Editing a nanobody against calpastatin from Colwelliaceae

The target is calpastatin from Colwelliaceae, possibly a single domain of it: MPLLKFIRAQDKCWQRVCCELSAGKKQSHWIWYVFPQIAGLGHSINAEHYAIESAKQAEDYYKNPKLRLRLKAATEKVLNHQDKSLHDIMGHPDDLKFISSMTLFYLVSQEDIFKQALDTFNHGEYCHETERFLA

The starting binder is a nanobody, with both chains numbered sequentially rather than by an antibody scheme: DVQLVESGGGVVQPGGSLRLSCVASGYAVSSLNHGWYRQAPGKEREKVAHILKSGDTNYADSAKGRFTISRDESKNTVYLQMNSLRPEDTAAYYCRAEDDSGPPDYWGQGTLVTVSS

A model of the two together, with the target as the first chain:
Amino acid sequence: MPLLKFIRAQDKCWQRVCCELSAGKKQSHWIWYVFPQIAGLGHSINAEHYAIESAKQAEDYYKNPKLRLRLKAATEKVLNHQDKSLHDIMGHPDDLKFISSMTLFYLVSQEDIFKQALDTFNHGEYCHETERFLA
Amino acid sequence: DVQLVESGGGVVQPGGSLRLSCVASGYAVSSLNHGWYRQAPGKEREKVAHILKSGDTNYADSAKGRFTISRDESKNTVYLQMNSLRPEDTAAYYCRAEDDSGPPDYWGQGTLVTVSS
């Protein structure tokens, strides 16, 4: 099951993810399976392993109740620190990966929270590479 | 220092099997993510299989059901068991290691697999 890898990875570190995001500073390595991105953007082993390969896979990800609730909760925690730059919260290049993920899930779900993240941290602009790969 | 040495390549008939080995030195094999990649002449290098620090695995569609990635911590080695080999599997096969923090990547020098009748 292609979604199980995300749940397993998250289950091992979910408390740590929540603690770091609540404190407003990402300090450990979890971006790929907490904020998934469309395939083709990254070339690290983790980026390739956790890549979302299509709009259909992003939709399936978002339809899973556990993954949906976790993605929304993590996004809300980032939004609670809108007084900081995304770079200060995530570091480079994870700030760009977050924007790519928000673009992906806004385009496939139309949920306001992902657009709110783009408005807050990226001037309302999409990750253009994510748009291109979904087309 | 970190080194990866592949072995186990060779010439095999279609339908045959090979096991590739990637002996790691300079680190514990369980401490990094690993992958097998291949490059056929005139083509781009492509993923074959990954094994993460956690033990999670992933396979390219072309490898599913035929190839198995694994590791043996006691021998500090990553394996690729290749079964039901086909001519299109002919390529140089490379072992890759990478930490979760990203670069630098570590690559072996490759081992050649030729599948021909």

All structures here are computed, so every effect on binding is a prediction, not a measurement.

The first design changes L to Y at position 52 of the binder, in CDR2, where leucine packs against the target's H49 and Y50. Predicted affinity decreases sharply, and the model finds no reliable binding arrangement. Tyrosine's rigid ring and hydroxyl are probably too bulky beside those two target rings. The starting sequence remains the incumbent, the best design so far.

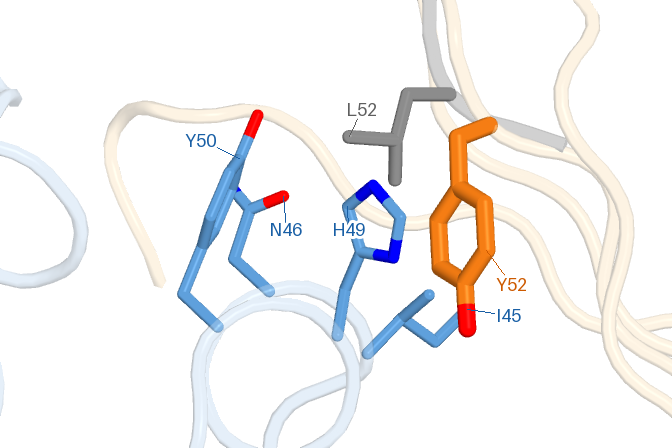
L to Y at position 52 near target I45, N46, H49 and Y50, with the old side chain gray, the new one orange and target residues blue. Throughout, dashed lines are the polar contacts of just the one model drawn; a bond that most other predictions lack is treated as absent in the text.

The next design makes three edits: H to P at 50, R to Y at 96 and S to L at 101. Binder H50 packs on target I45 and hydrogen-bonds to E48. In CDR3, R96 touches target S44 and I45, bonds to the H43 backbone and forms a salt bridge with E48, while S101 grazes H29. The combination is predicted to destabilize the complex severely, leaving its geometry uncertain. Proline may distort the strand, and tyrosine lacks arginine's charge, but the effects cannot be separated.

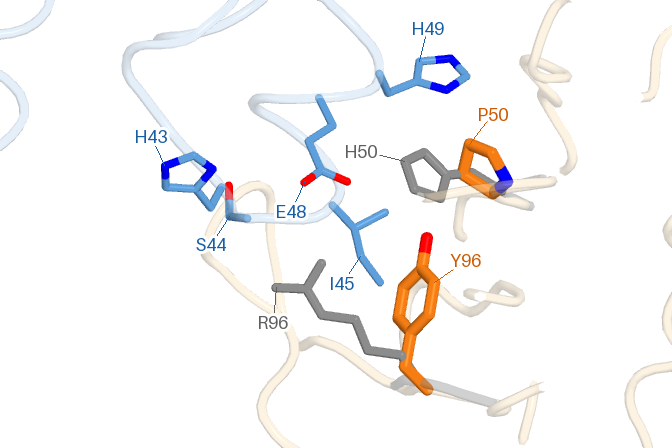
R to Y at 96 and H to P at 50, overlaid on the earlier pose, with target H43, S44, I45, E48 and H49.

Another design combines N to M at 33, L to F at 52, S to L at 54 and T to V at 57. N33, in CDR1, rests on target I45, and L52 on H49 and Y50; S54 and T57 only brush target K12 and H49, respectively. Predicted affinity decreases steeply, with no dependable placement of the binder. A ring at 52 is again a suspect, though the other edits may contribute.

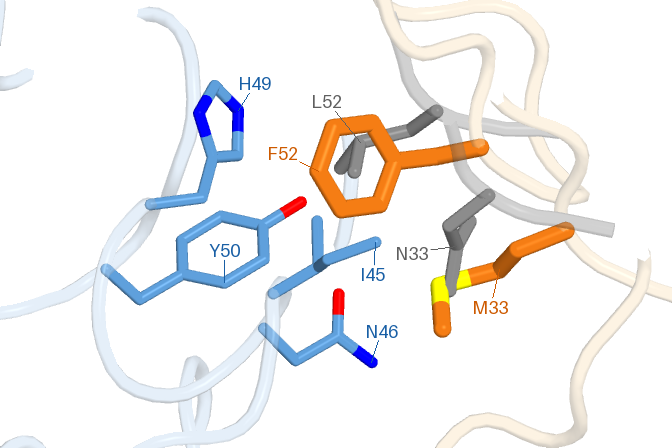
L to F at 52 and N to M at 33, with target I45, N46, H49 and Y50.

Next come H to D at 34, N to G at 58 and E to R at 98. Binder H34 hardly reaches target I45, N58 leans on H49, and E98 lies against S44 and I45, hydrogen-bonding to the I45 backbone. A large destabilization is predicted, and the binder has no clear position. Arginine may be poorly suited to that backbone bond, and glycine gives up the side chain that met H49.

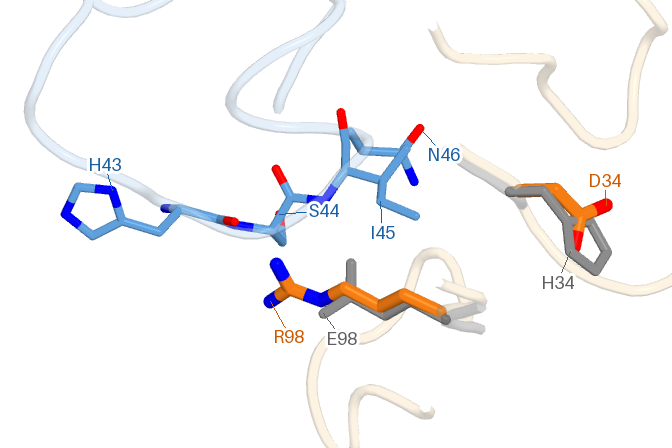
E to R at 98 and H to D at 34, overlaid on the earlier pose, with target H43, S44, I45 and N46.

The following design has H to M at 34, E to Q at 98 and D to E at 100. Besides the H34 and E98 contacts just described, this involves D100, which packs on target H29 and hydrogen-bonds to N46. Predicted affinity increases, and this becomes the incumbent. M34 stays marginal, Q98 preserves the glutamate's contacts, E100 makes a backbone hydrogen bond with target N46, and binder N33 gains a bond to N46 too. Glutamine may help by keeping the shape while removing a charge near target E48, but credit belongs to the set.

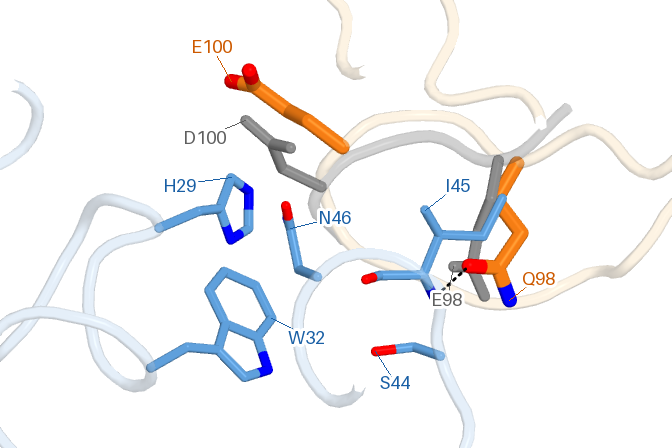
E to Q at 98 and D to E at 100, with target H29, W32, S44, I45 and N46.

On that background, a design tries T to I at 57, Q to A at 98 and P to L at 104. T57 skims target H49, Q98 holds S44 and I45, and P104 has no lasting contact. The edits are predicted to destabilize the complex greatly, and no trustworthy arrangement emerges. Alanine is too short to reproduce glutamine's contacts, a plausible cause, although losing the proline could also reshape CDR3.

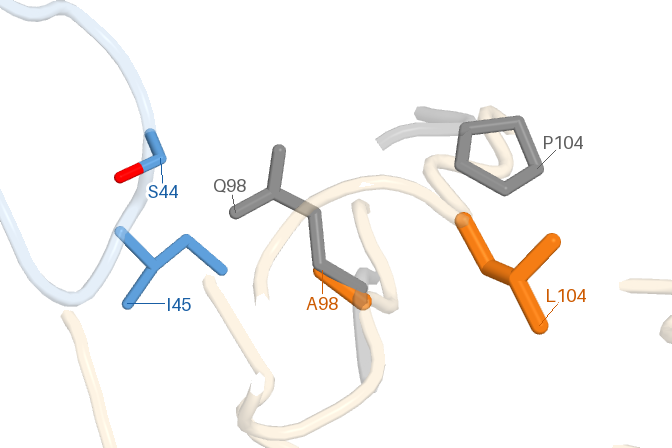
Q to A at 98 and P to L at 104, with target S44 and I45.

The next edits are H to L at 50, S to F at 54 and E to F at 100. In the incumbent, H50 packs against target I45, E48 and H49 and hydrogen-bonds to H49; S54 grazes K12, and E100 has its backbone bond with N46. Predicted affinity decreases. L50 still meets I45 and H49 but loses the E48 contact and the hydrogen bond, although binder N58 now bonds to H49. F54 stays peripheral, while F100 keeps the backbone bond and packs on target H29. A purely hydrophobic residue at 50 probably serves this partly polar patch less well.

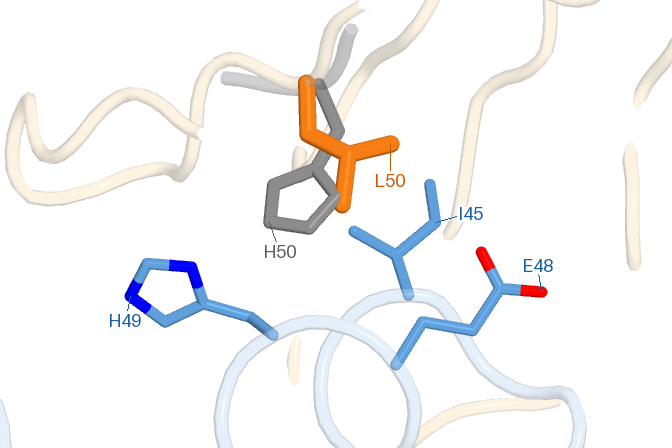
H to L at 50, with target I45, E48 and H49.

Another design brings S to L at 54, T to I at 57, N to D at 58 and G to Y at 102. The old residues all make glancing contacts: S54 with target K12, T57 and N58 with H49, and G102 with S44. Predicted affinity is essentially unchanged, so the incumbent stays. L54 packs on target A9, binder D56 and D58 hydrogen-bond to H49, and L52 reaches I45, while I57 and Y102 make no stable contact. However, framework residue Y37 loses its hold on target E48, and H50 its bond to H49. Gains and losses may simply cancel.

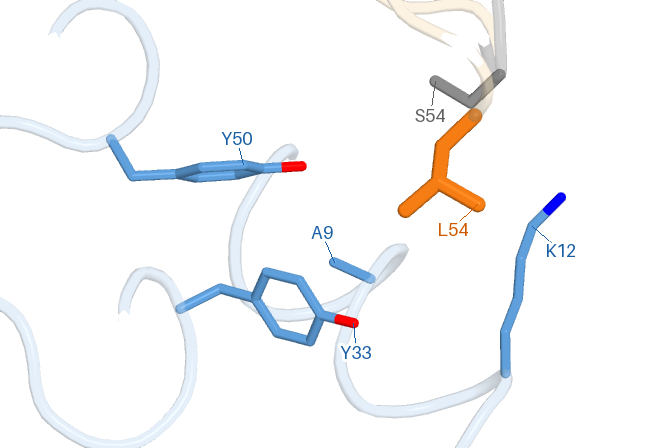
S to L at 54, with target A9, K12, Y33 and Y50.

Then come G to S at 35, S to P at 54 and S to G at 101. G35 and S54 lightly touch target I45 and K12, respectively, and S101 now packs on H29. The complex is predicted to be much less stable, without a convincing binding mode. Such modest contacts explain little; crowding at 35 or a proline-constrained CDR2 turn could be responsible.

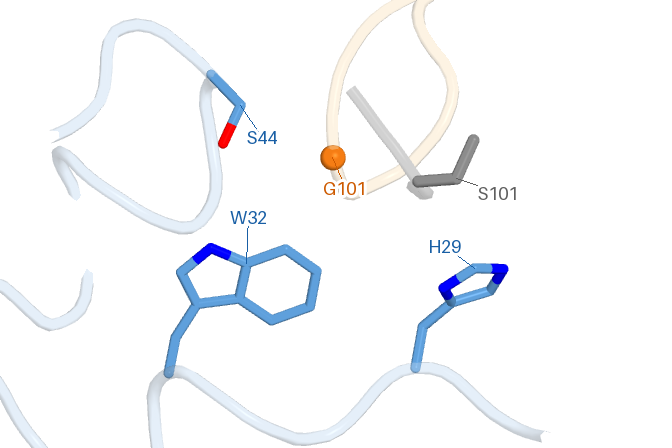
S to G at 101, with target H29, W32 and S44.

The next design combines N to I at 33, L to R at 52, N to E at 58 and G to P at 102. N33 packs on target I45 and bonds to N46, L52 sits against H49 and Y50, and N58 and G102 brush H49 and S44, respectively. Predicted affinity falls a long way, and the interface cannot be modeled reliably. Isoleucine cannot make asparagine's side-chain hydrogen bond, and arginine puts a long, charged group where compact packing seems useful.

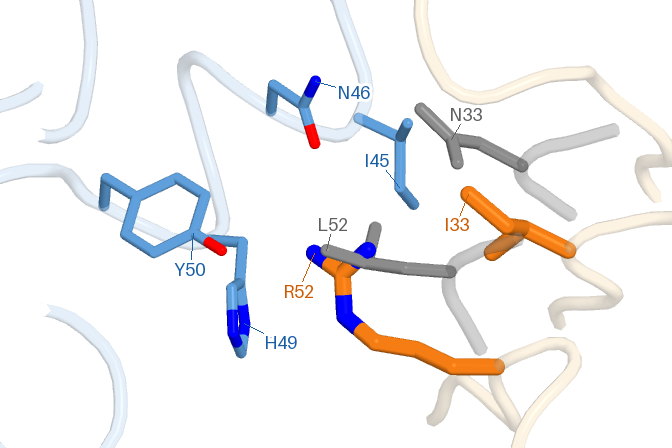
L to R at 52 and N to I at 33, with target I45, N46, H49 and Y50.

A further design makes M to A at 34, H to Y at 50 and R to I at 96. M34 is at the fringe of target I45, whereas H50 contacts I45, E48 and H49, and R96 spans the H43 backbone, I45 and E48. This is predicted to destabilize the complex heavily, with the docking left unresolved. Tyrosine may crowd position 50, and isoleucine offers none of arginine's polar bonding.

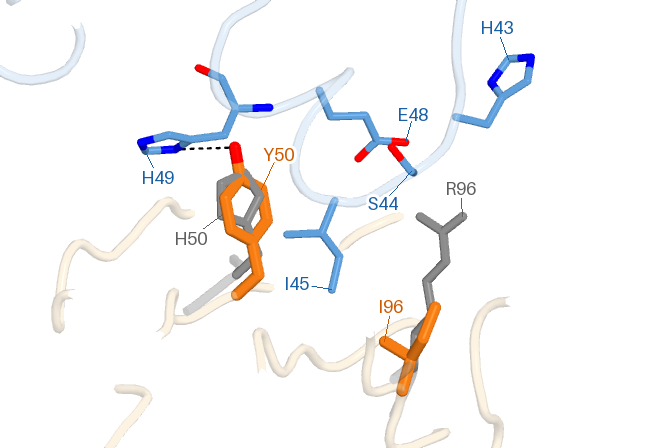
H to Y at 50 and R to I at 96, with target H43, S44, I45, E48 and H49.

Next is R to N at position 96 alone, replacing the residue that bonds to the target's H43 backbone, packs on I45 and pairs with E48. Predicted affinity decreases drastically, and no credible complex forms in the model. Polarity alone appears insufficient: asparagine lacks both arginine's reach and its charge. Losing this arginine could also account for the results with tyrosine and isoleucine here.

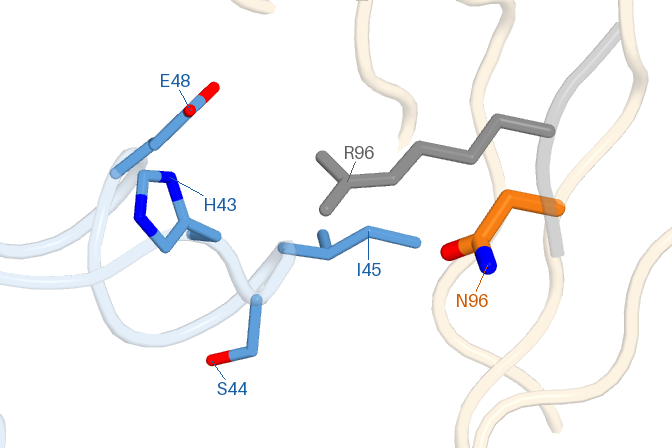
R to N at 96, with target H43, S44, I45 and E48.

Another design has S to Y at 54, D to Q at 56, A to D at 97 and G to S at 102. All four old residues touch the target lightly: S54 at K12, D56 at K5, H49 and Y50, A97 at I45, and G102 at S44. Strong destabilization is predicted, with the binder's placement in doubt. The contacts give no clear explanation, though aspartate at 97 may bury a charge at the base of CDR3.

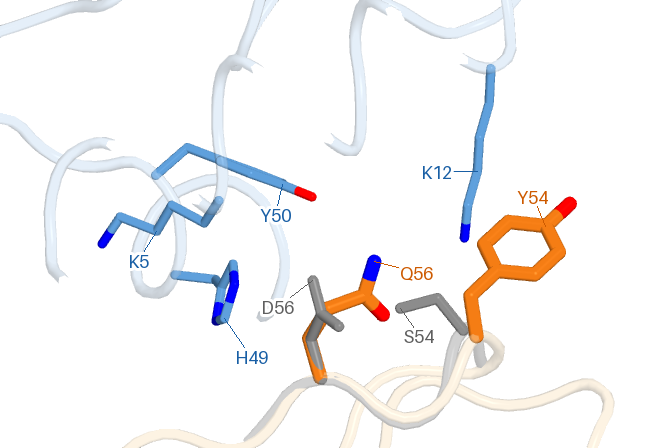
D to Q at 56 and S to Y at 54, overlaid on the earlier pose, with target K5, K12, H49 and Y50.

The following design makes S to K at 31, S to N at 54, G to D at 102 and P to S at 103. S31 and P103 have no persistent contact, while S54 skims target K12 and G102 skims S44. These edits are predicted to stabilize the complex, and all pass into the new incumbent. D102 packs against and hydrogen-bonds to target W32, S44 and N46, including the N46 backbone. K31 and S103 stay clear of the target, and N54 grazes K12 and Y50. Aspartate's short, hydrogen-bond-accepting side chain is the likeliest contributor, though it is not tested alone. Binder R96 loses its salt bridge to E48, so its value probably goes beyond that pairing.

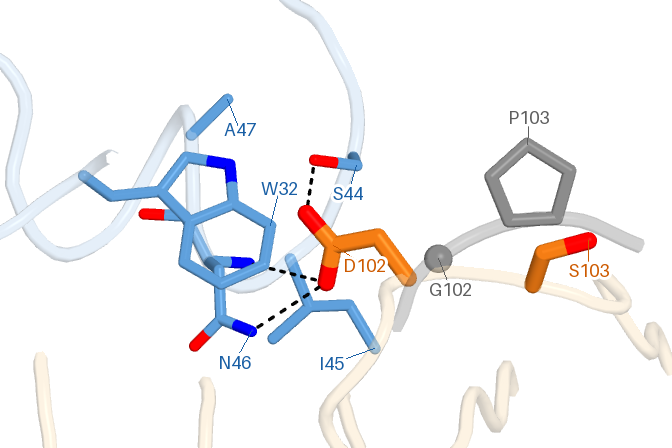
G to D at 102 and P to S at 103, with target W32, S44, I45, N46 and A47.

Now S to G at position 101 is tried by itself, removing a side chain that packs on target H29. Predicted affinity holds about level, and the incumbent is kept. G101 only brushes target H29 and W32, so the serine contact seems dispensable. That points toward the edits at 35 or 54 in the earlier design containing this glycine, although the background differs.

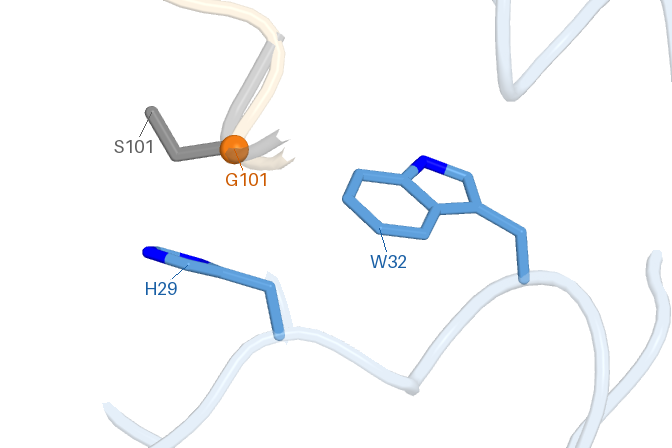
S to G at 101, with target H29 and W32.

The next design changes L to I at position 52, where leucine still lies against target H49 and Y50. Predicted affinity increases, making this the incumbent. Isoleucine packs on the same residues, so no new partner explains the gain. With the same size but branching nearer the backbone, it may fit the rings more closely or steady the strand.

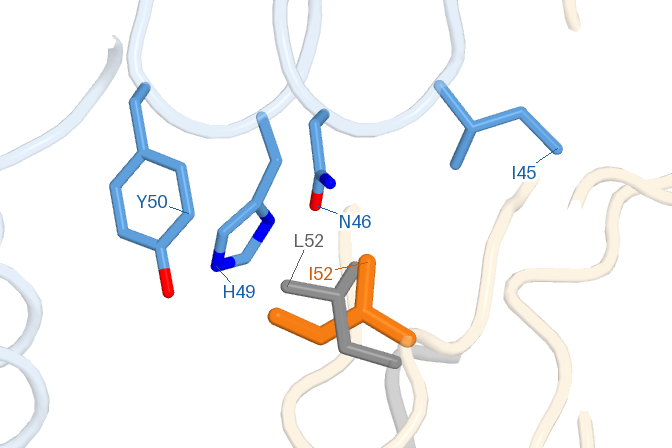
L to I at 52, with target I45, N46, H49 and Y50.

That design is the best overall, with a confidently modeled interface and predicted affinity far above the start: DVQLVESGGGVVQPGGSLRLSCVASGYAVSKLNMGWYRQAPGKEREKVAHIIKNGDTNYADSAKGRFTISRDESKNTVYLQMNSLRPEDTAAYYCRAQDESDSPDYWGQGTLVTVSS

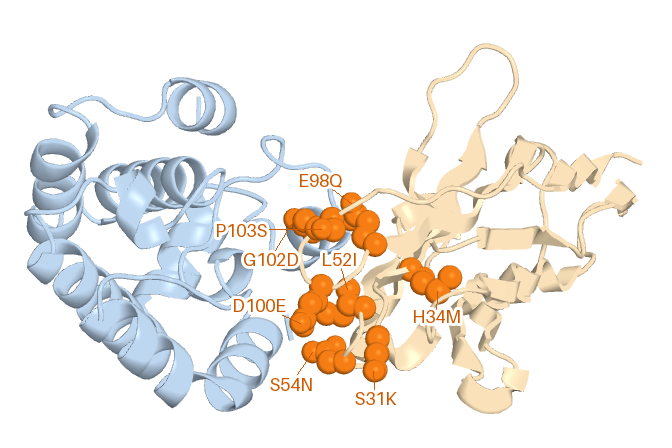
The whole final complex, with the target pale blue, the binder pale orange and side chains that differ from the start as orange spheres.

The predictions favor a binder that covers the target's H43 to Y50 stretch, packing around I45 and hydrogen-bonding to the groups beside it. The firmest evidence, from single edits, is for arginine at binder position 96, which reaches the target's H43 backbone, and a compact aliphatic residue at 52, preferably isoleucine, against target H49 and Y50.

Combined edits suggest polar side chains elsewhere on the binder: N33 for target N46, H50 for H49, Q98 for the I45 backbone, and D102 for W32 and S44. In the final model, binder Y37 also bonds to target E48, D56 forms a salt bridge with R8, and E100 makes a backbone bond with N46. Position 101 tolerates glycine.

The predictions argue against replacing R96 or putting a bulky ring at 52 and, less certainly, against arginine at 52, replacing H50, or alanine or arginine at 98. Extra contacts at the rim bring no predicted gain when central hydrogen bonds are lost with them.